Mutations in a minibinder against a Pseudonocardia DNA-binding protein

The target is a sigma factor-like helix-turn-helix DNA-binding protein from Pseudonocardia.

Target sequence: MSTYSVDVNREDGLWSAIVNDLPGGAFVGLDFEHFSDVRDGVQEALIDFFGNEDFALEWTFATDHRDFTRPLQDALDQAVVAERARARLDHSRREAVATMREAGLSYQEIGDALSLSKARVSQIHHAALDAGDGSVRSAS

Starting binder sequence: SSKKKVKMTAEEEEELDAMIDNMIDDMGITPETVKKEKIEGYPNIVKLSMEDKKGKIWPLFFDSEELADNFLERLKKLGEEKKKQ

A model of the two together, with the target as the first chain:
């Protein structure tokens, strides 16, 4: 598996990505209107050239003023971890609320135990009931 | 700079040949139609413009004519080998 470096810079309102050291010493330039399109767009272009996904990309992100690669990657990594933790917490809360309701606890008692407001416990319980119903009516 | 060709490792040659195989077989690049151009203001940069079977133009850039010529020579060589199969 080969690793290719990609230098991303802002030029004239566009994001310019230069992919370096392709086989044969080739390089390519790609332009994107939105930063959010850069990583997927470069990946897709290289898949077209190689016919596979067996490669890795090493990114550098900068403007004329400063390289911001490391703080950006750190923030994106932390966002992934935080989202996974949030999903796990949401799941655990739904299970606890459902089980404690079956055990006869009031919303206030559940909120006291989970350090949540009574209103928040009610929202969690009703959201779980709506999801378990399986019906979705078009509201627009 | 001299006209010396850059020597490639066996692994680098294998990667180049694999990419060229995909360019010809899947993208439908016709080696004989590739255009070589110089870029105004960048005397060492060479551009190879390649048209795929859908009519899309794919540019590859090289930091020397020697690298571009080596790529193009390899592309044409593999293209001829595929015609014999």
């Amino acid at each position: 598996m080969s690793t290719y470096s990609v230098d991303v810079n802002r030029e004239d309102g566009l994001w310019s990505a230069i992919v370096n050291d392709l086989p044969g010493g080739a390089f390519v330039g790609l332009d994107f209107e939105h930063f959010s399109d850069v990583r997927d767009g470069v990946q897709e272009a290289l898949i077209d050239f190689f016919g596979n996904e067996d490669f890795a990309l090493e990114w550098t992100f900068a403007t004329d003023h400063r390289d911001f690669t490391r703080p950006l990657q750190d923030a994106l990594d932390q966002a992934v971890v935080a989202e996974r933790a949030r999903a796990r917490l949401d799941h655990s809360r739904r299970e606890a609320v459902a089980t404690m309701r079956e055990a006869g606890l009031s919303y206030q008692e559940i909120g006291d135990a989970l350090s949540l407001s009574k209103a928040r416990v009610s929202q969690i319980h009703h959201a779980a009931l709506d999801a378990g119903d399986g019906s979705v009516r078009s509201a627009s | 700079s001299s006209k010396k060709k850059v020597k490639m490792t066996a692994e680098e040659e294998e990667e180049l040949d694999a990419m060229i195989d995909n360019m010809i077989d899947d993208m439908g690049i016709t080696p004989e139609t590739v255009k070589k151009e110089k870029i105004e203001g960048y005397p060492n940069i060479v551009k190879l413009s390649m048209e795929d079977k859908k009519g899309k133009i794919w540019p590859l850039f090289f930091d020397s004519e020697e690298l571009a010529d080596n790529f193009l020579e390899r592309l044409k060589k593999l293209g001829e080998e595929k015609k014999k199969q």

All structures and binding outcomes described here are computed predictions, not measurements.

1. The starting binder, the first incumbent, receives N22I/M27F. The predicted outcome for binding is a large decline. In the binder's first helix, N22 hydrogen-bonds to the backbone of target D48 and F49. Isoleucine keeps the contact with target F50 but cannot make those bonds. Binder F27 touches target F49, as methionine does, and adds D48. The lost hydrogen bonds are a plausible cause, though either mutation could contribute.

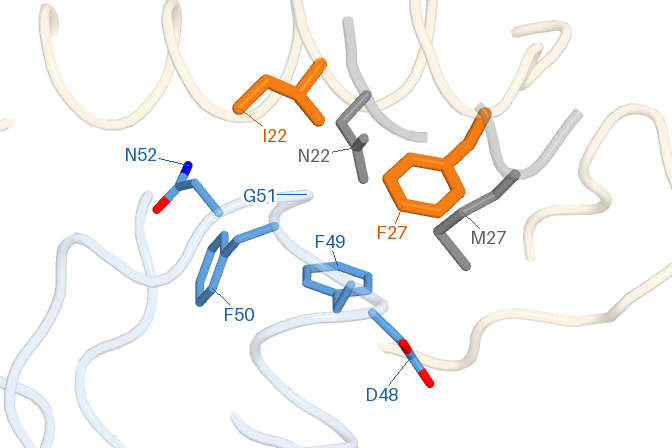
N22I/M27F beside target D48 through N52, with old side chains gray, new ones orange and target residues blue. Each close-up shows one of several predicted models, with close polar atoms joined by dashes; some don't hold up in repeat predictions, and the text doesn't count them.

2. Following N22T/F62I, the binder is predicted to bind far more weakly. The mutant has no reliable modelled position on the target, so only the old contacts offer clues. Threonine may be too short to replace the hydrogen bonds of N22, and isoleucine removes a flat ring that lies against target G25 and A26 from the binder's third strand.

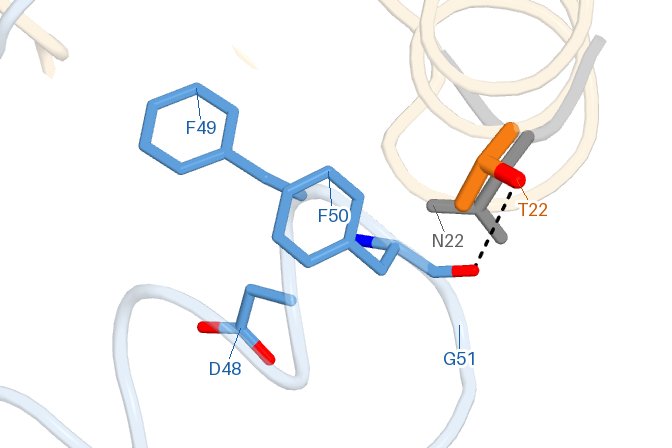
N22T with target D48, F49, F50 and G51.

3. The predicted effect of M19F/F61Y on binding, judged against the incumbent, is about neutral. Binder F19, in the first helix, meets target P23, F49 and F50 just as methionine does. In the third strand, Y61 preserves both the packing and the main-chain hydrogen bond with target F27. Neither mutation is carried forward.

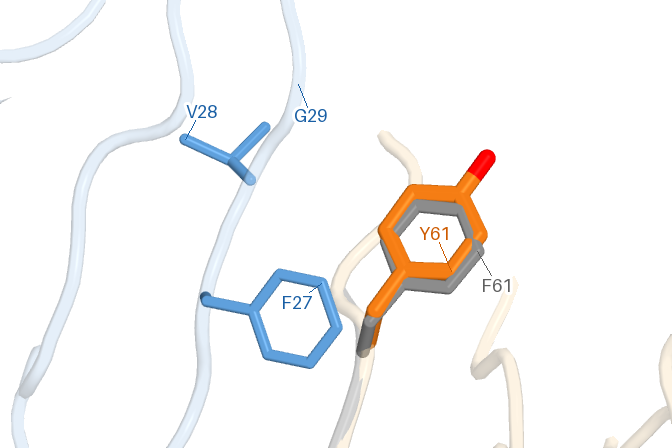
F61Y with target F27, V28 and G29.

4. Here L16P/N22D sharply lowers predicted binding, and no dependable complex emerges. In the incumbent, L16 rests against target P23 and G24. Proline lacks a backbone NH and may distort the first helix there, while aspartate lacks the amide that lets binder N22 donate hydrogen bonds.

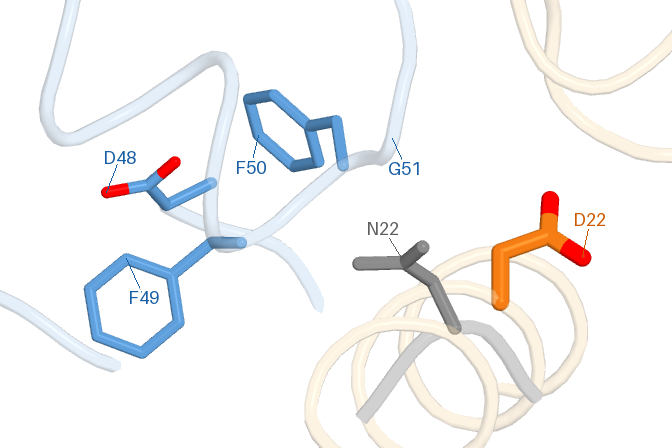
N22D, superimposed on the incumbent's pose, near target D48 through G51.

5. A change is made to the binder: N22H/F61V. Predicted binding is essentially unchanged, and the incumbent stays. Binder H22 retains the hydrogen bonds to the backbone of target D48 and F49 and also bonds to G51, suggesting that a ring NH can stand in for the amide. Binder V61 keeps the packing and main-chain bond with target F27, so an aromatic ring seems dispensable there.

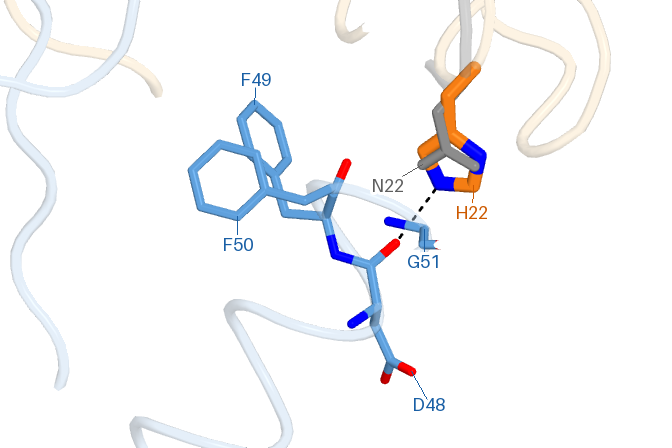
N22H with target D48, F49, F50 and G51.

6. Following N22T/M27F, the binder is expected to bind much more weakly, and its placement on the target is uncertain. Both original residues reach target F49 from the first helix. Each mutation has already appeared in a poor mutant, but never alone, so their shares of the loss remain unknown.

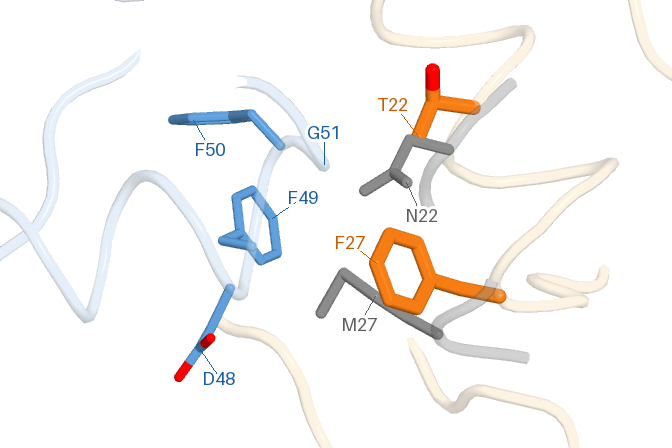
N22T/M27F beside target D48 through G51.

7. The computed effect of F61L/L67M on binding is roughly neutral, and neither mutation is kept. Binder L61 holds the same contacts with target F27 as phenylalanine, tyrosine and valine. This tolerance probably arises because the hydrogen bond belongs to the main chain. Position 67, in the binder's second helix, only grazes the target around G25 with either side chain.

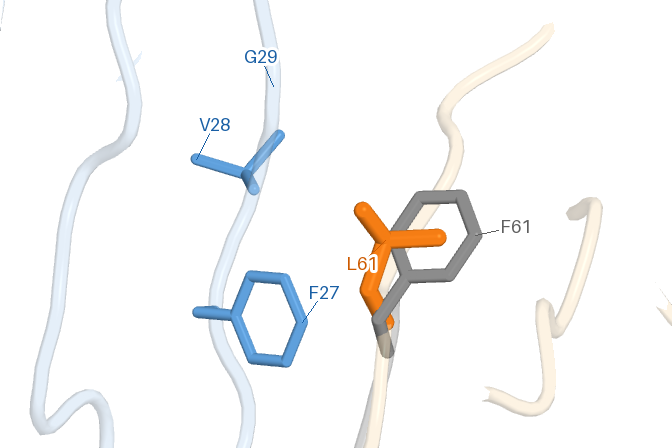
F61L with target F27, V28 and G29.

8. Here I45L/L60K greatly lowers predicted binding, leaving no trustworthy bound arrangement. The incumbent's loop residue I45 touches target F27, and its third-strand L60 sits against target A26 and F49. Placing a charge on that nonpolar surface seems the likelier cause, since lysine would shed water with little in return, but I45L may also matter.

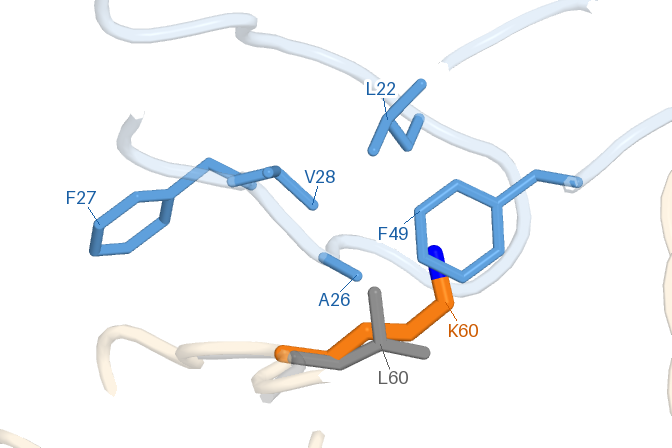
L60K with target L22, A26, F27, V28 and F49.

9. The binder is changed by M27F/F62N. The predicted outcome is a steep decline in binding, with no well-defined complex. Asparagine puts a small polar group where binder F62 covers target G25 and A26. Such small residues leave a shallow surface that may suit a broad ring, although the accompanying M27F clouds this reading.

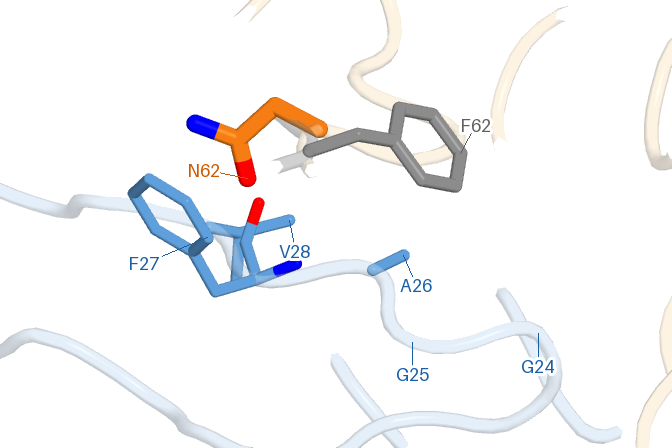
F62N, superimposed on the incumbent's pose, near target G24 through V28.

10. Following N22L/P59Y, modelled binding is far weaker. Binder L22 merely brushes target F50 and N52, and the hydrogen bonds to the target backbone are gone. Position 59, in the binder's third strand, has only marginal contact with target V28 before and after. The contacts thus point to position 22, though replacing proline could also affect the fold.

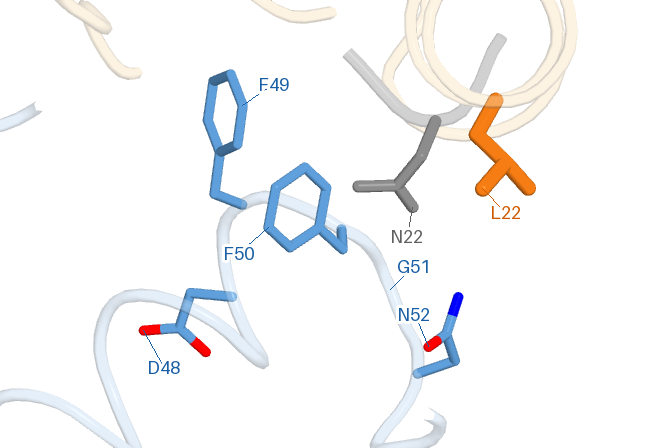
N22L beside target D48 through N52.

11. The effect of L16R/N22D on predicted binding, relative to the incumbent, is a reduction. Binder R16 leaves target P23 and only skims G24, while D22 makes no lasting contact. The interface rearranges: binder E15 loses target S2 and P23, and binder M19 loses target F49. Binder I20 and M23 now meet target G24 and P23, respectively, and binder K56 forms a salt bridge with target D48. These gains apparently fail to cover the losses.

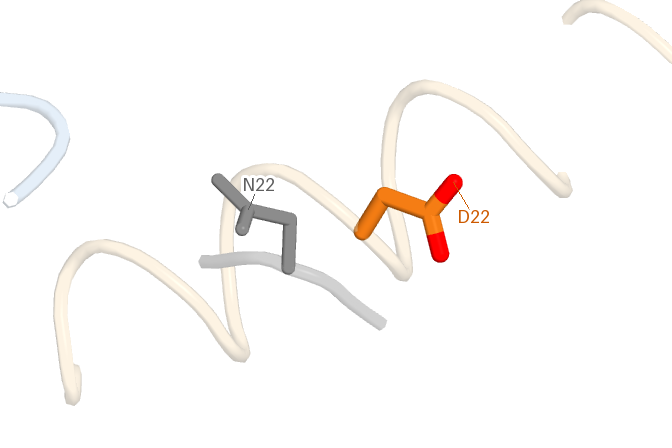
N22D, with the old binder superimposed on the new pose and no target residue near enough to draw.

12. Here E15A/M19F keeps predicted binding about steady, and the incumbent remains. Alanine in the first helix gives up the hydrogen bond to target S2 and most of the contact with P23. Binder F19 again meets target P23, F49 and F50. The E15 bond therefore seems to contribute little, unless F19 masks its loss.

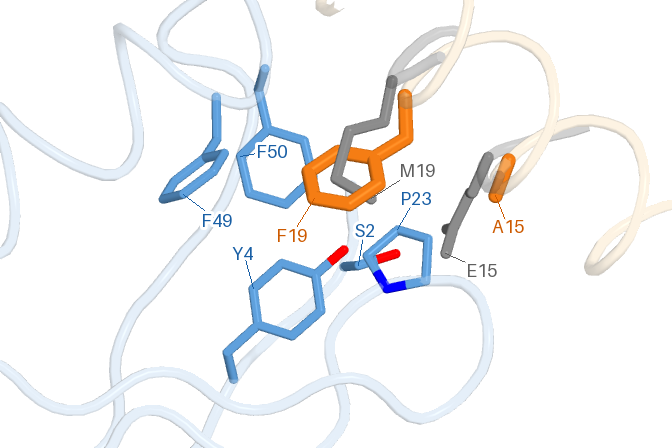
E15A/M19F with target S2, Y4, P23, F49 and F50.

13. A change is made to the binder: N22L/F71P. The computed outcome is a large decline in binding, and the mutant cannot be placed with confidence. Leucine again removes the amide of N22. Binder F71 has only glancing contact with target P23 and G24, so any harm from proline may come through disruption of the second helix.

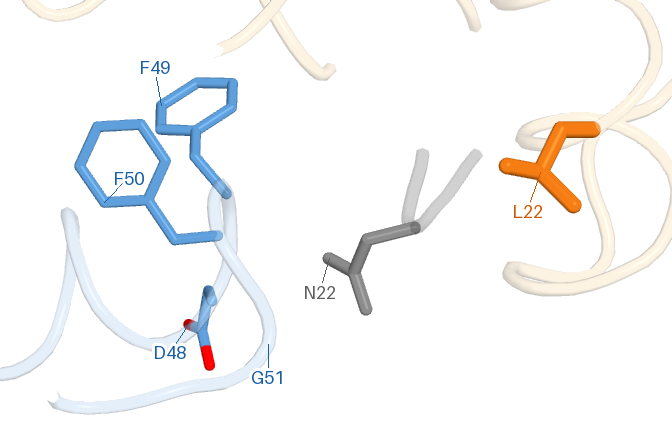
N22L, superimposed on the incumbent's pose, near target D48 through G51.

14. Following L16P/M27P, the binder is predicted to hold the target far more weakly, in no settled orientation. Both prolines fall in the first helix, replacing side chains that touch target P23 and G24 at one site and F49 at the other. Lost packing and a distorted helix are both reasonable explanations.

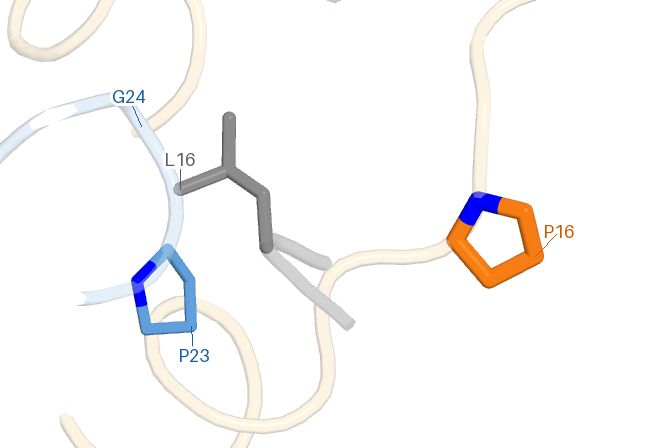
L16P, superimposed on the incumbent's pose, near target P23 and G24.

15. The predicted effect of M23R/F62H on binding, judged against the incumbent, is a large reduction. No reliable complex is available to inspect. Arginine brings a charge to the first helix where M23 touches target F49, and histidine offers target G25 and A26 a smaller, more polar ring. Either could spoil the nonpolar fit.

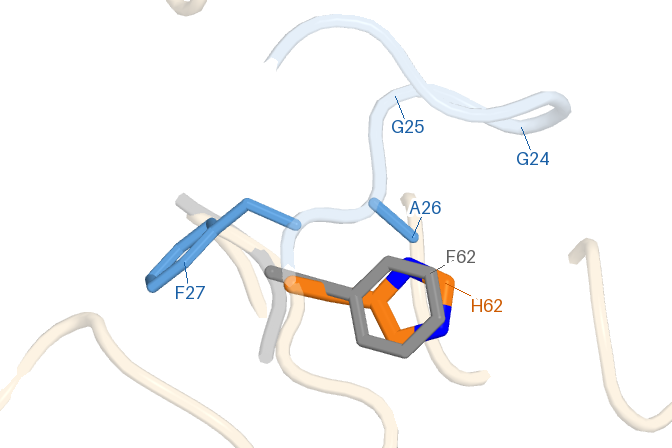
F62H with target G24, G25, A26 and F27.

16. Here M23L/I39V raises predicted binding, and this mutant becomes the incumbent. Binder L23 lies against target F49 as methionine does, and loop position 39 has no persistent target contact in either form. The contacts do not explain the gain. Leucine is less flexible and may cost less to immobilize, but neither mutation can be credited alone.

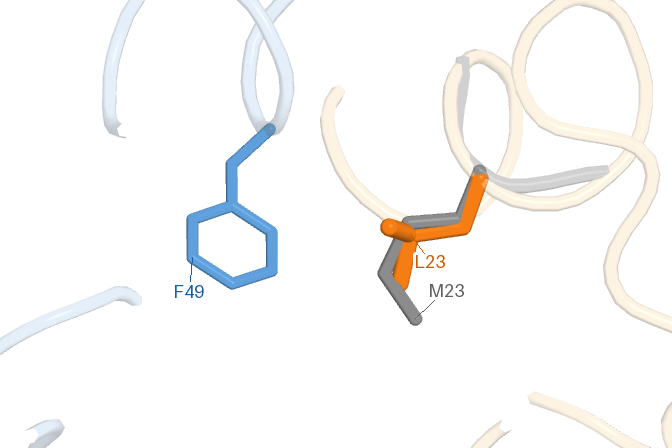
M23L with target F49.

17. The new incumbent receives M27F/L60E. The predicted outcome is a large decline in binding, without a credible bound structure, and both mutations are dropped. Glutamate, like lysine earlier, puts a charge where binder L60 meets target A26 and F49. Losses with either sign suggest a need for a hydrophobic residue, though each charge comes with a second mutation.

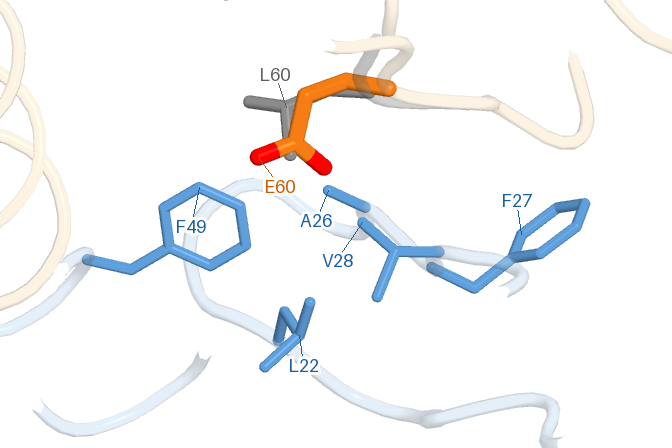
L60E with target L22, A26, F27, V28 and F49.

18. Following M19F/W58R, the binder is predicted to bind more strongly, and the mutant becomes the incumbent. In the third strand, W58 simply rests against target D48 and F49, whereas R58 forms a salt bridge with D48 and still touches F49. Binder M19 reaches only target P23 and F50 in the preceding incumbent, and F19 adds F49. Binder M27 also gains contact with target D48. Since earlier mutants containing M19F are neutral, the salt bridge is an attractive explanation, but F19 may count for more alongside L23.

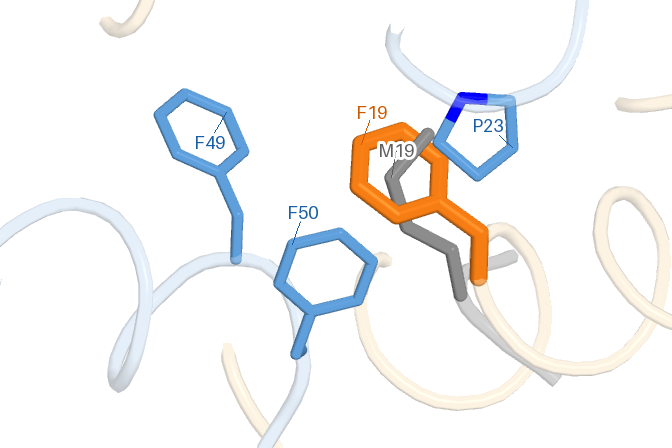
M19F with target P23, F49 and F50.

The best design overall carries M19F/M23L/I39V/W58R. It is predicted to bind far better than the starting binder, and its interface is modelled with confidence.

Final binder sequence: SSKKKVKMTAEEEEELDAFIDNLIDDMGITPETVKKEKVEGYPNIVKLSMEDKKGKIRPLFFDSEELADNFLERLKKLGEEKKKQ

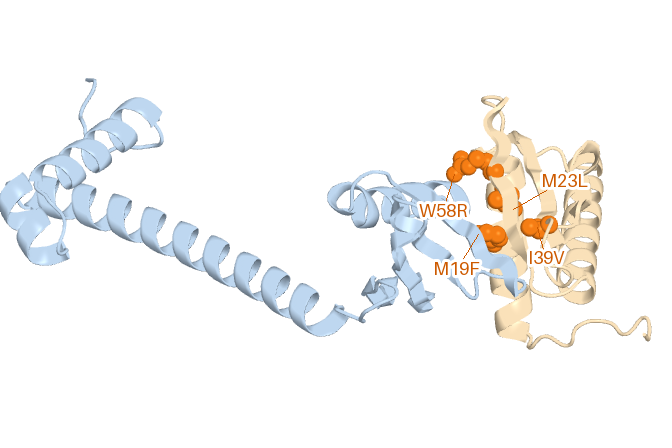
The final complex, with the target pale blue, the binder pale orange and the side chains of M19F/M23L/I39V/W58R as orange spheres.

The predictions favor a binder that surrounds target F49 with nonpolar side chains, here F19, L23 and M27 from the first helix and L60 from the third strand. Binder L16 and F62 extend this cover over target P23 through A26, while binder I45, F61 and D63 meet target F27. Position 61 also bonds to the target through its main chain and accepts phenylalanine, tyrosine, valine or leucine.

The favored polar groups have specific partners. Binder position 22 appears to need a donor that reaches the backbone of target D48 and F49, as asparagine and histidine do. Arginine at binder position 58 suits target D48 and F49, offering a charge to one and packing to the other. The bond from binder E15 to target S2 appears optional.

Because all mutations come in pairs, the warnings are inferences. The predictions disfavor isoleucine, leucine, threonine or aspartate at binder position 22, arginine at 16 or 23, either charge at 60, smaller or more polar replacements for F62, and proline within the helices. Phenylalanine at binder position 27 occurs only in mutants with much weaker predicted binding, so methionine is the safer choice there.